Tuning an antibody interface on an SCP2 domain-containing protein

The antibody Fv described here covered a patch of helix, loop and strand on an SCP2 domain-containing protein from Gammaproteobacteria, a surface that mixed acidic side chains with aromatic and aliphatic ones. All structures and changes in binding came from computation, and none was measured.

Target sequence: MDLDELNAYLARLHGLATVEKINVPTEQASGSLKIKFNGDIGTRDNGEIEVEFLDVDSLSLAFSLVGPIKIVIANELVSSYLNENYLETNFNFYQLIDDVGVKWWIYAKNFRAKKLPAFYK

Starting antibody: VH: QVQLLESGGGLVQPGGSLRLSCAASGFISELDYDSWVRQAPGKGLEWVSGIKVAGLRTYYADSVKGRFTISRDNSKNTLYLQMNSLRAEDTAVYYCARDSWDPETKKESDYWGQGTLVTVSS VL: QSVLTQPPSASGTPGQRVTISCSGSSSNFGDSYFSWYQQLPGTAPKLLIYKNNKRPSGVPDRFSGSKSGTSASLAISGLQSEDEADYYCSARDKSTQLEVFGGGTKLTVL

Numbering runs sequentially along each chain, and antibody residues are marked heavy or light. At the start, heavy CDR-H2 faced target D55, D57 and E88, while the other contacting loops gathered around target Y81 to Y86. Each variant was built on the running best, initially the starting antibody, and compared with it.

Heavy Y33→L with light R92→D was predicted to be a far worse binder. Heavy Y33 in CDR-H1 and light R92 in CDR-L3 had both rested against target Y86, and the variant could not be placed reliably. Leucine lacks a flat ring, and aspartate is short and brings negative charge to an acidic target, so either could have been responsible.

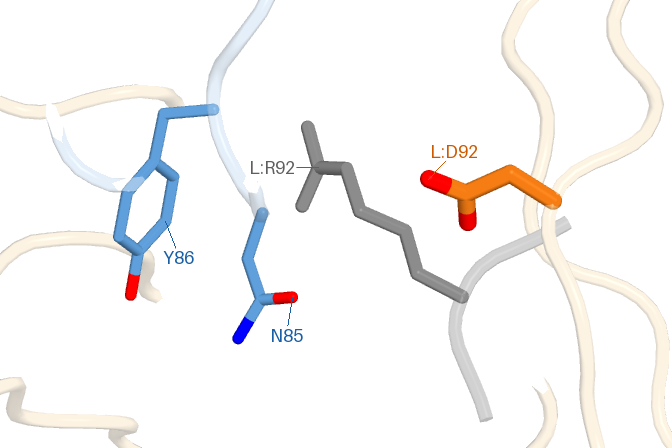
Light R92→D beside target N85 and Y86, with the old side chain gray, the new one orange and target residues blue. The close-ups each come from a single predicted structure, whose polar contacts are dashed; only those that persist from model to model count as bonds in the text.

Predicted binding strength for the heavy L31→I and heavy Y33→N variant was far lower than for the running best. These CDR-H1 residues had packed against target L82 and Y86, respectively, and their new contacts were uncertain. Isoleucine keeps leucine's hydrophobic character, so exchanging a broad ring for a small amide seemed the likelier cause.

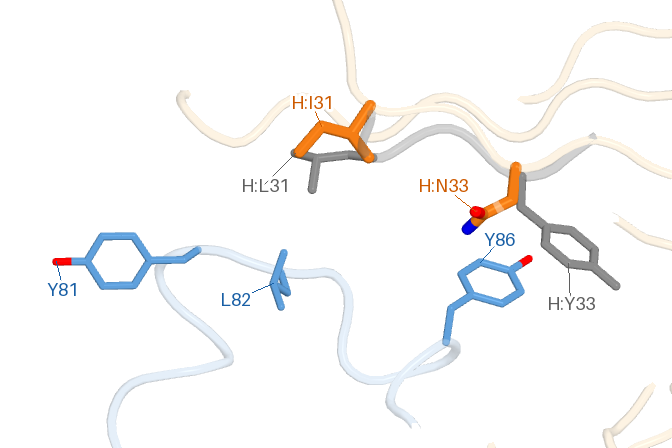
Heavy L31→I and Y33→N, overlaid on the earlier pose, with target Y81, L82 and Y86.

The computed verdict on heavy Y33→Q, heavy P103→S and light R92→S was greatly reduced binding. No dependable arrangement emerged. The substitutions again replaced two partners of target Y86, and also removed a CDR-H3 proline that had grazed target S80 and Y81. Lost packing and a looser loop were both plausible explanations.

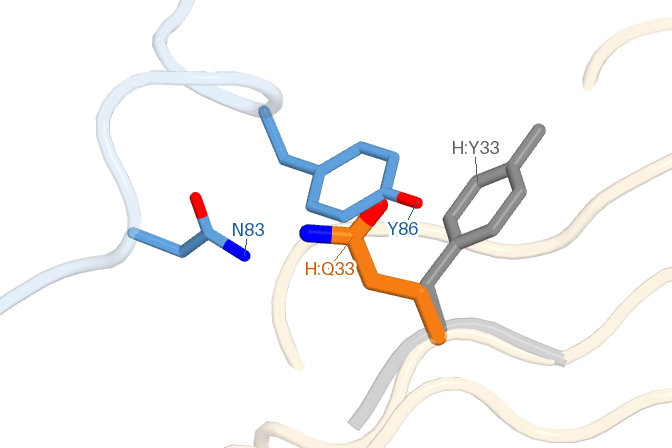
Heavy Y33→Q, overlaid on the earlier pose, with target N83 and Y86.

Heavy E30→S, heavy Y59→L and light Y33→K together gave a predicted drop in binding. Heavy E30 had made no lasting contact, but heavy Y59 had hydrogen-bonded to target E88, and light Y33 in CDR-L1 had bonded to target E84 while lying against E84 and N85. Lysine might seem a natural partner for that glutamate, yet the pose was too uncertain to show any such pairing.

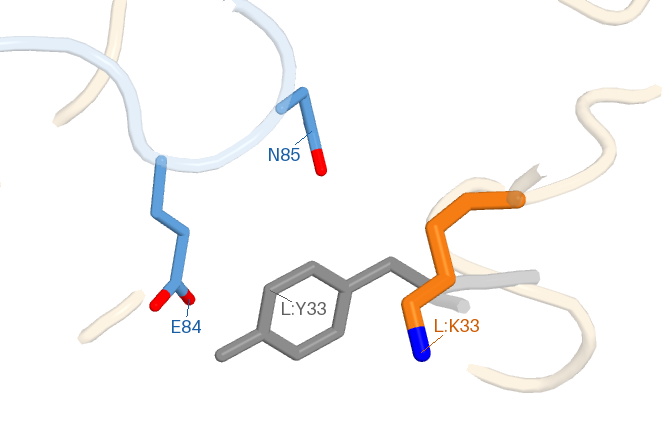
Light Y33→K beside target E84 and N85.

Binding for the heavy K52→R and light Q97→G variant was modelled as much weaker than for the running best. Heavy K52 in CDR-H2 had formed salt bridges with target D57 and E88 and a hydrogen bond to the backbone of target Y86, whereas light Q97 had only brushed target L87 to T89. Arginine preserves the charge in a bulkier group and glycine can loosen a loop, but with the placement unresolved, the cause stayed unclear.

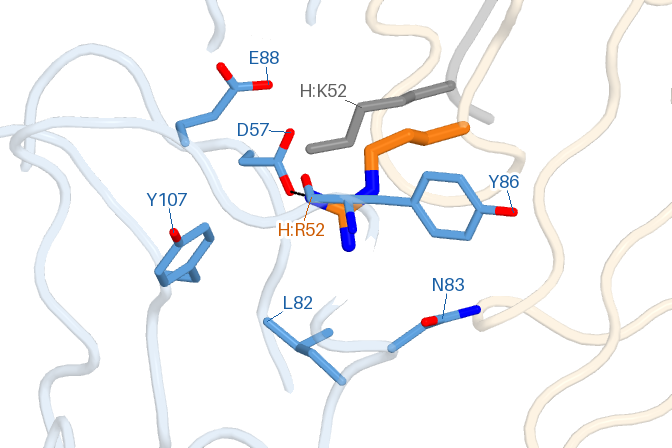
Heavy K52→R among target D57, Y86 and E88.

For heavy Y33→D with light Y33→W, the predicted verdict was a large loss of binding. The model settled on no trustworthy pose. Aspartate offered little surface to target Y86, and tryptophan, though aromatic, lacked the hydroxyl of the light-chain tyrosine that had bonded to target E84.

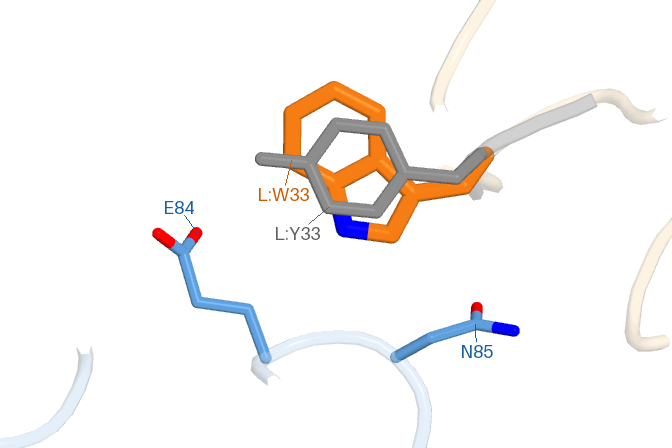
Light Y33→W, overlaid on the earlier pose, with target E84 and N85.

Heavy L31→V with heavy G55→R was expected to be a worse binder. Heavy L31 had touched target L82, and heavy G55 had made a backbone-to-backbone hydrogen bond with target D57. The new geometry was uncertain, but valine has less reach than leucine, and arginine may have crowded a close backbone approach despite its complementary charge.

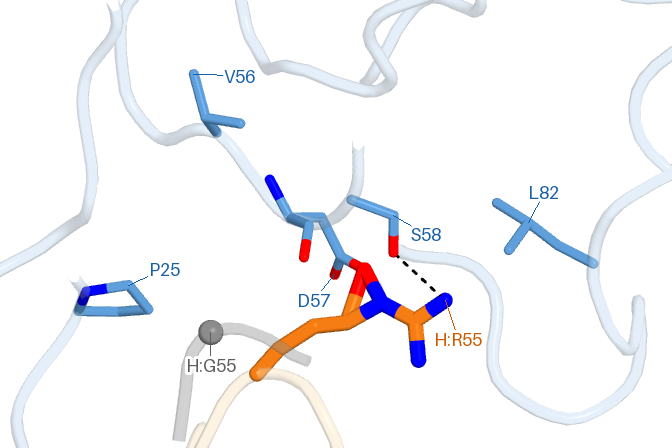
Heavy G55→R near target V56, D57 and S58.

Computed binding strength for the heavy K52→G and heavy A54→N variant fell far below that of the running best. Glycine removed the charge that had paired with target D57 and E88, while asparagine added bulk where alanine had sat against target D57. The missing salt bridges were a reasonable suspect, although no reliable structure supported that reading.

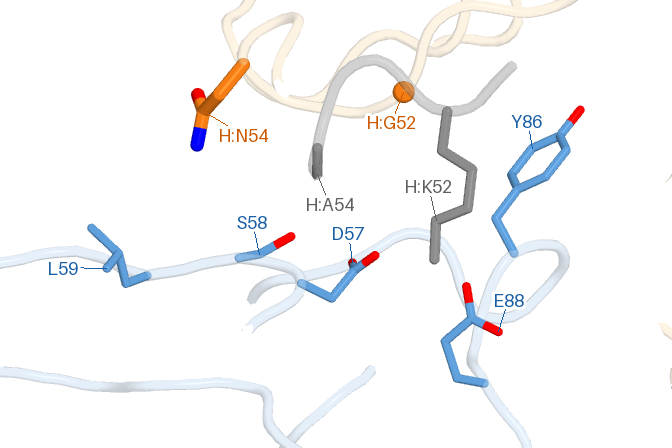
Heavy K52→G and A54→N with target D57, Y86 and E88.

The predicted verdict on heavy I51→Y with heavy W101→H was improved binding. Heavy I51 had lacked a stable contact, whereas the tyrosine packed against target E27 and hydrogen-bonded to it. In CDR-H3, the tryptophan had spanned target Y81, L82 and N83, and the smaller histidine kept only N83.

Elsewhere, the backbone of heavy L31 gained a bond to target N83, and heavy R57 reached target F91 and the backbone of D55, while light Y33 lost its bond to target E84. A smaller, more polar ring may have let neighboring loops settle differently, though neither substitution was tested alone. Both were carried forward.

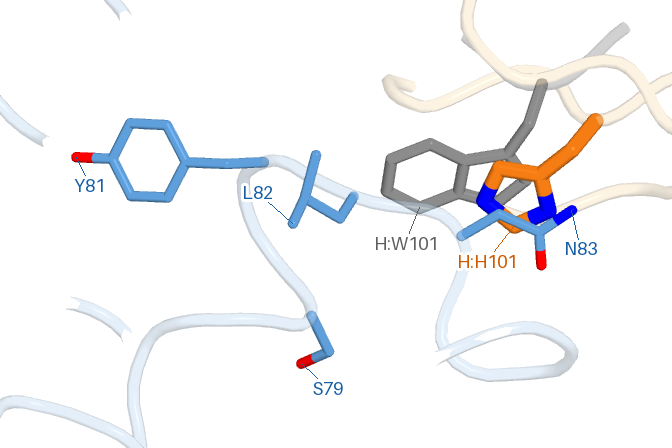
Heavy W101→H beside target Y81, L82 and N83.

Heavy K52→R with light Y33→F was a worse binder in the prediction. The arginine kept the lysine's contacts with target D57, Y86 and E88, and the phenylalanine touched target N85 as well as E84. However, heavy L31 lost its hold on target L82 and N83, and heavy R57 its salt bridge to target D55. New bonds from heavy D32 and E108 to target N83 apparently did not compensate.

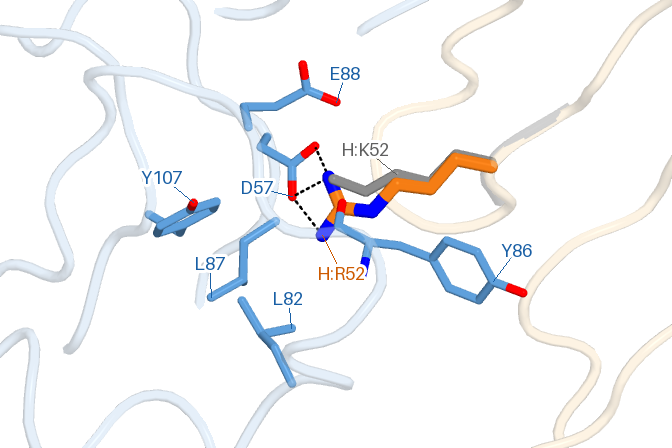
Heavy K52→R with target D57, Y86 and E88.

Modelled binding strength for the heavy L31→N and light Y33→F variant was about level with the running best. The asparagine gave up packing on target L82 but added a hydrogen bond to the backbone of target N83, perhaps an even trade. The phenylalanine lay against target E84 as the tyrosine had, suggesting that the hydroxyl mattered little here. Neither substitution was kept.

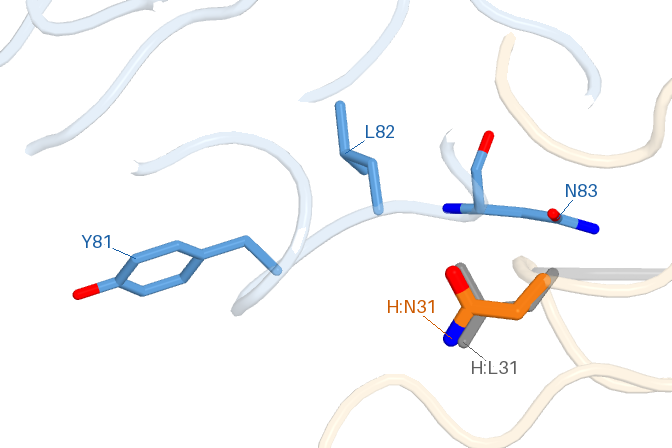
Heavy L31→N near target Y81, L82 and N83.

The computed verdict on heavy Y51→I, heavy K52→R and heavy A54→S was stronger binding. The pose shifted, and the restored isoleucine gave up the contact with target E27. The arginine kept a salt bridge to target D57 and packed on D57 and Y86, but lost the links to target E88 and the Y86 backbone. Where alanine had scarcely met the target, serine hydrogen-bonded to the backbone of target V56 and D57.

Heavy L56 now packed on target I22 and paired its backbone with target G31, and heavy D32 bonded to target N83. Heavy L31 lost its contacts, and heavy G55 its backbone bond to target D57. Since the same arginine had appeared in two variants predicted to be weaker, its value probably depended on its neighbors and the pose. This variant became the running best.

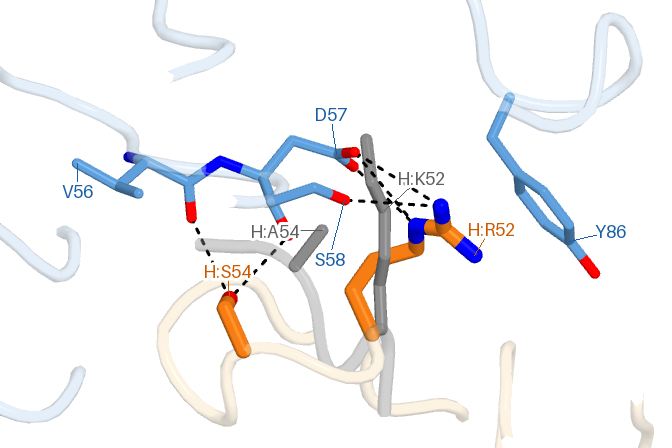
Heavy K52→R and A54→S with target V56, D57 and Y86, the old antibody overlaid on the new pose.

Heavy D32→E with heavy R57→K was predicted to be a better binder. The glutamate in CDR-H1 retained the hydrogen bond to target N83 and, being longer, also packed against N83 and Y86. The lysine gave up arginine's contact with target F91, kept those with target D57 and E88, and added a salt bridge to target D55. Both substitutions preserved charge, so the gain plausibly came from better reach and fit. The pair was carried forward.

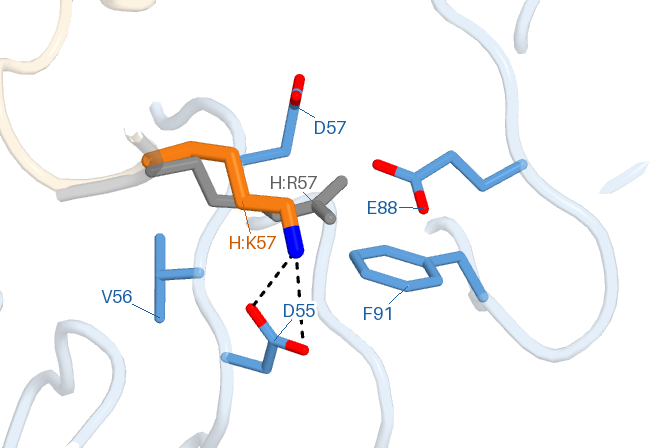
Heavy R57→K among target D55, D57, E88 and F91.

Expected binding strength for the heavy Y33→E, heavy G55→S and light K94→D variant was far below the running best. Heavy Y33 had lain against target Y86, heavy G55 had skimmed target P25, and light K94 in CDR-L3 had bonded to the backbone of target N85. No convincing pose was found. Besides removing the ring, the substitutions added carboxylates that the acidic surface may have repelled.

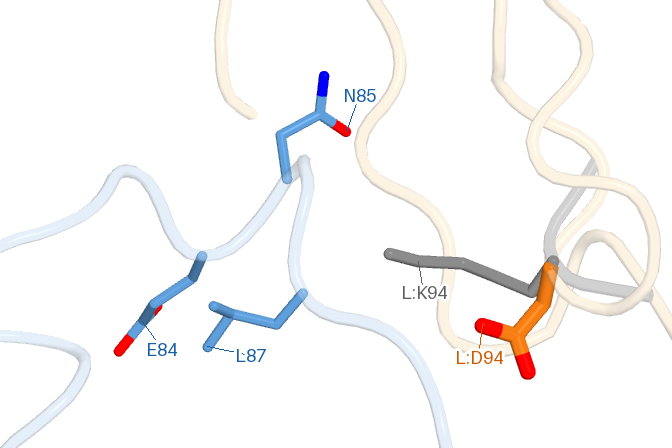
Light K94→D, overlaid on the earlier pose, with target E84, N85 and L87.

The modelled verdict on heavy T58→D with heavy Y59→F was essentially unchanged binding. In CDR-H2, the aspartate packed on target P25, which threonine had only grazed, while the phenylalanine lost the hydrogen bond to target E88. Either both effects were small or they cancelled, and the running best stayed as it was.

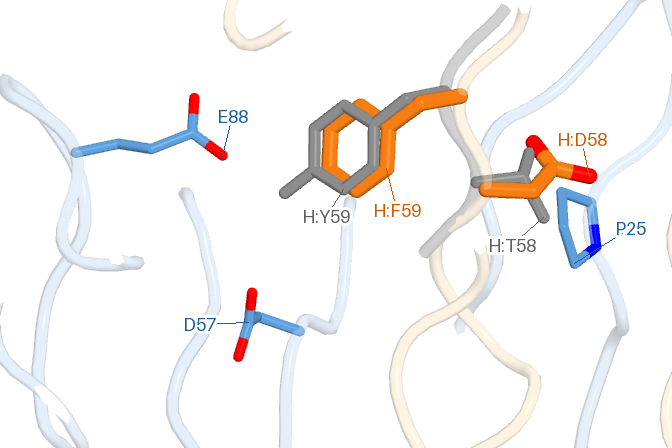
Heavy T58→D and Y59→F with target P25, D57 and E88.

Heavy R52→L, heavy S54→H and light K94→S made a far worse binder by prediction. The old residues had supplied a salt bridge to target D57 and hydrogen bonds to the backbone of target D57 and N85. The variant's position was poorly defined, but leucine cannot pair with a charge, histidine may have been too bulky, and serine probably lacked lysine's reach.

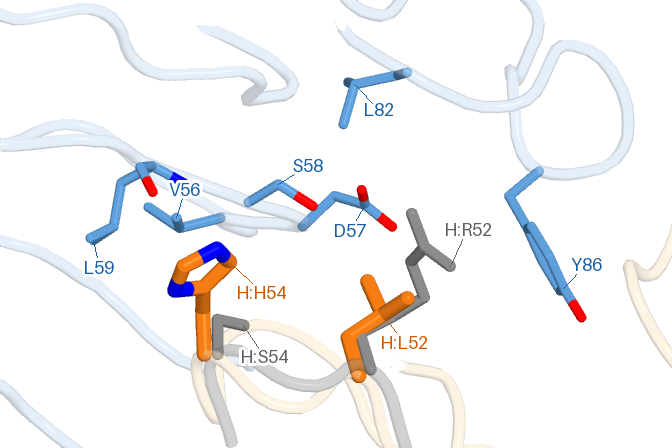
Heavy R52→L and S54→H, overlaid on the earlier pose, with target V56, D57 and Y86.

The best design overall carried heavy D32→E, K52→R, A54→S, R57→K and W101→H, with the light chain unchanged. It was predicted to bind far better than the starting antibody, and its interface was modelled with confidence.

Final antibody: VH: QVQLLESGGGLVQPGGSLRLSCAASGFISELEYDSWVRQAPGKGLEWVSGIRVSGLKTYYADSVKGRFTISRDNSKNTLYLQMNSLRAEDTAVYYCARDSHDPETKKESDYWGQGTLVTVSS VL: QSVLTQPPSASGTPGQRVTISCSGSSSNFGDSYFSWYQQLPGTAPKLLIYKNNKRPSGVPDRFSGSKSGTSASLAISGLQSEDEADYYCSARDKSTQLEVFGGGTKLTVL

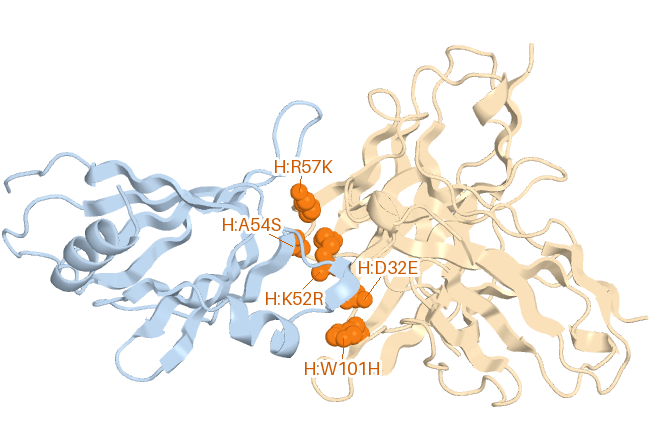
The final complex, with the target pale blue, the antibody pale orange and side chains that differ from the start shown as orange spheres.

The predictions favored enclosing target Y86 with a tyrosine at heavy 33 and long side chains at heavy 32, heavy 52 and light 92. They favored positive charges at heavy 52 and 57 for target D55, D57 and E88, and a small hydrogen-bonding residue at heavy 54 for the D57 backbone. In the best model, heavy L56 covered target I22, V24 and V56, and polar heavy E32, H101 and E108 and light K51 surrounded target N83. Light Y33 and K94 held the stretch at target E84 and N85, while the tyrosine hydroxyls at light 33 and heavy 59 appeared dispensable.

The changes to avoid, by these predictions, were non-aromatic residues at heavy 33, uncharged ones at heavy 52, and replacement of light R92 or K94 with short polar or acidic side chains. Because substitutions always came in groups, these preferences remained inferences from recurring patterns.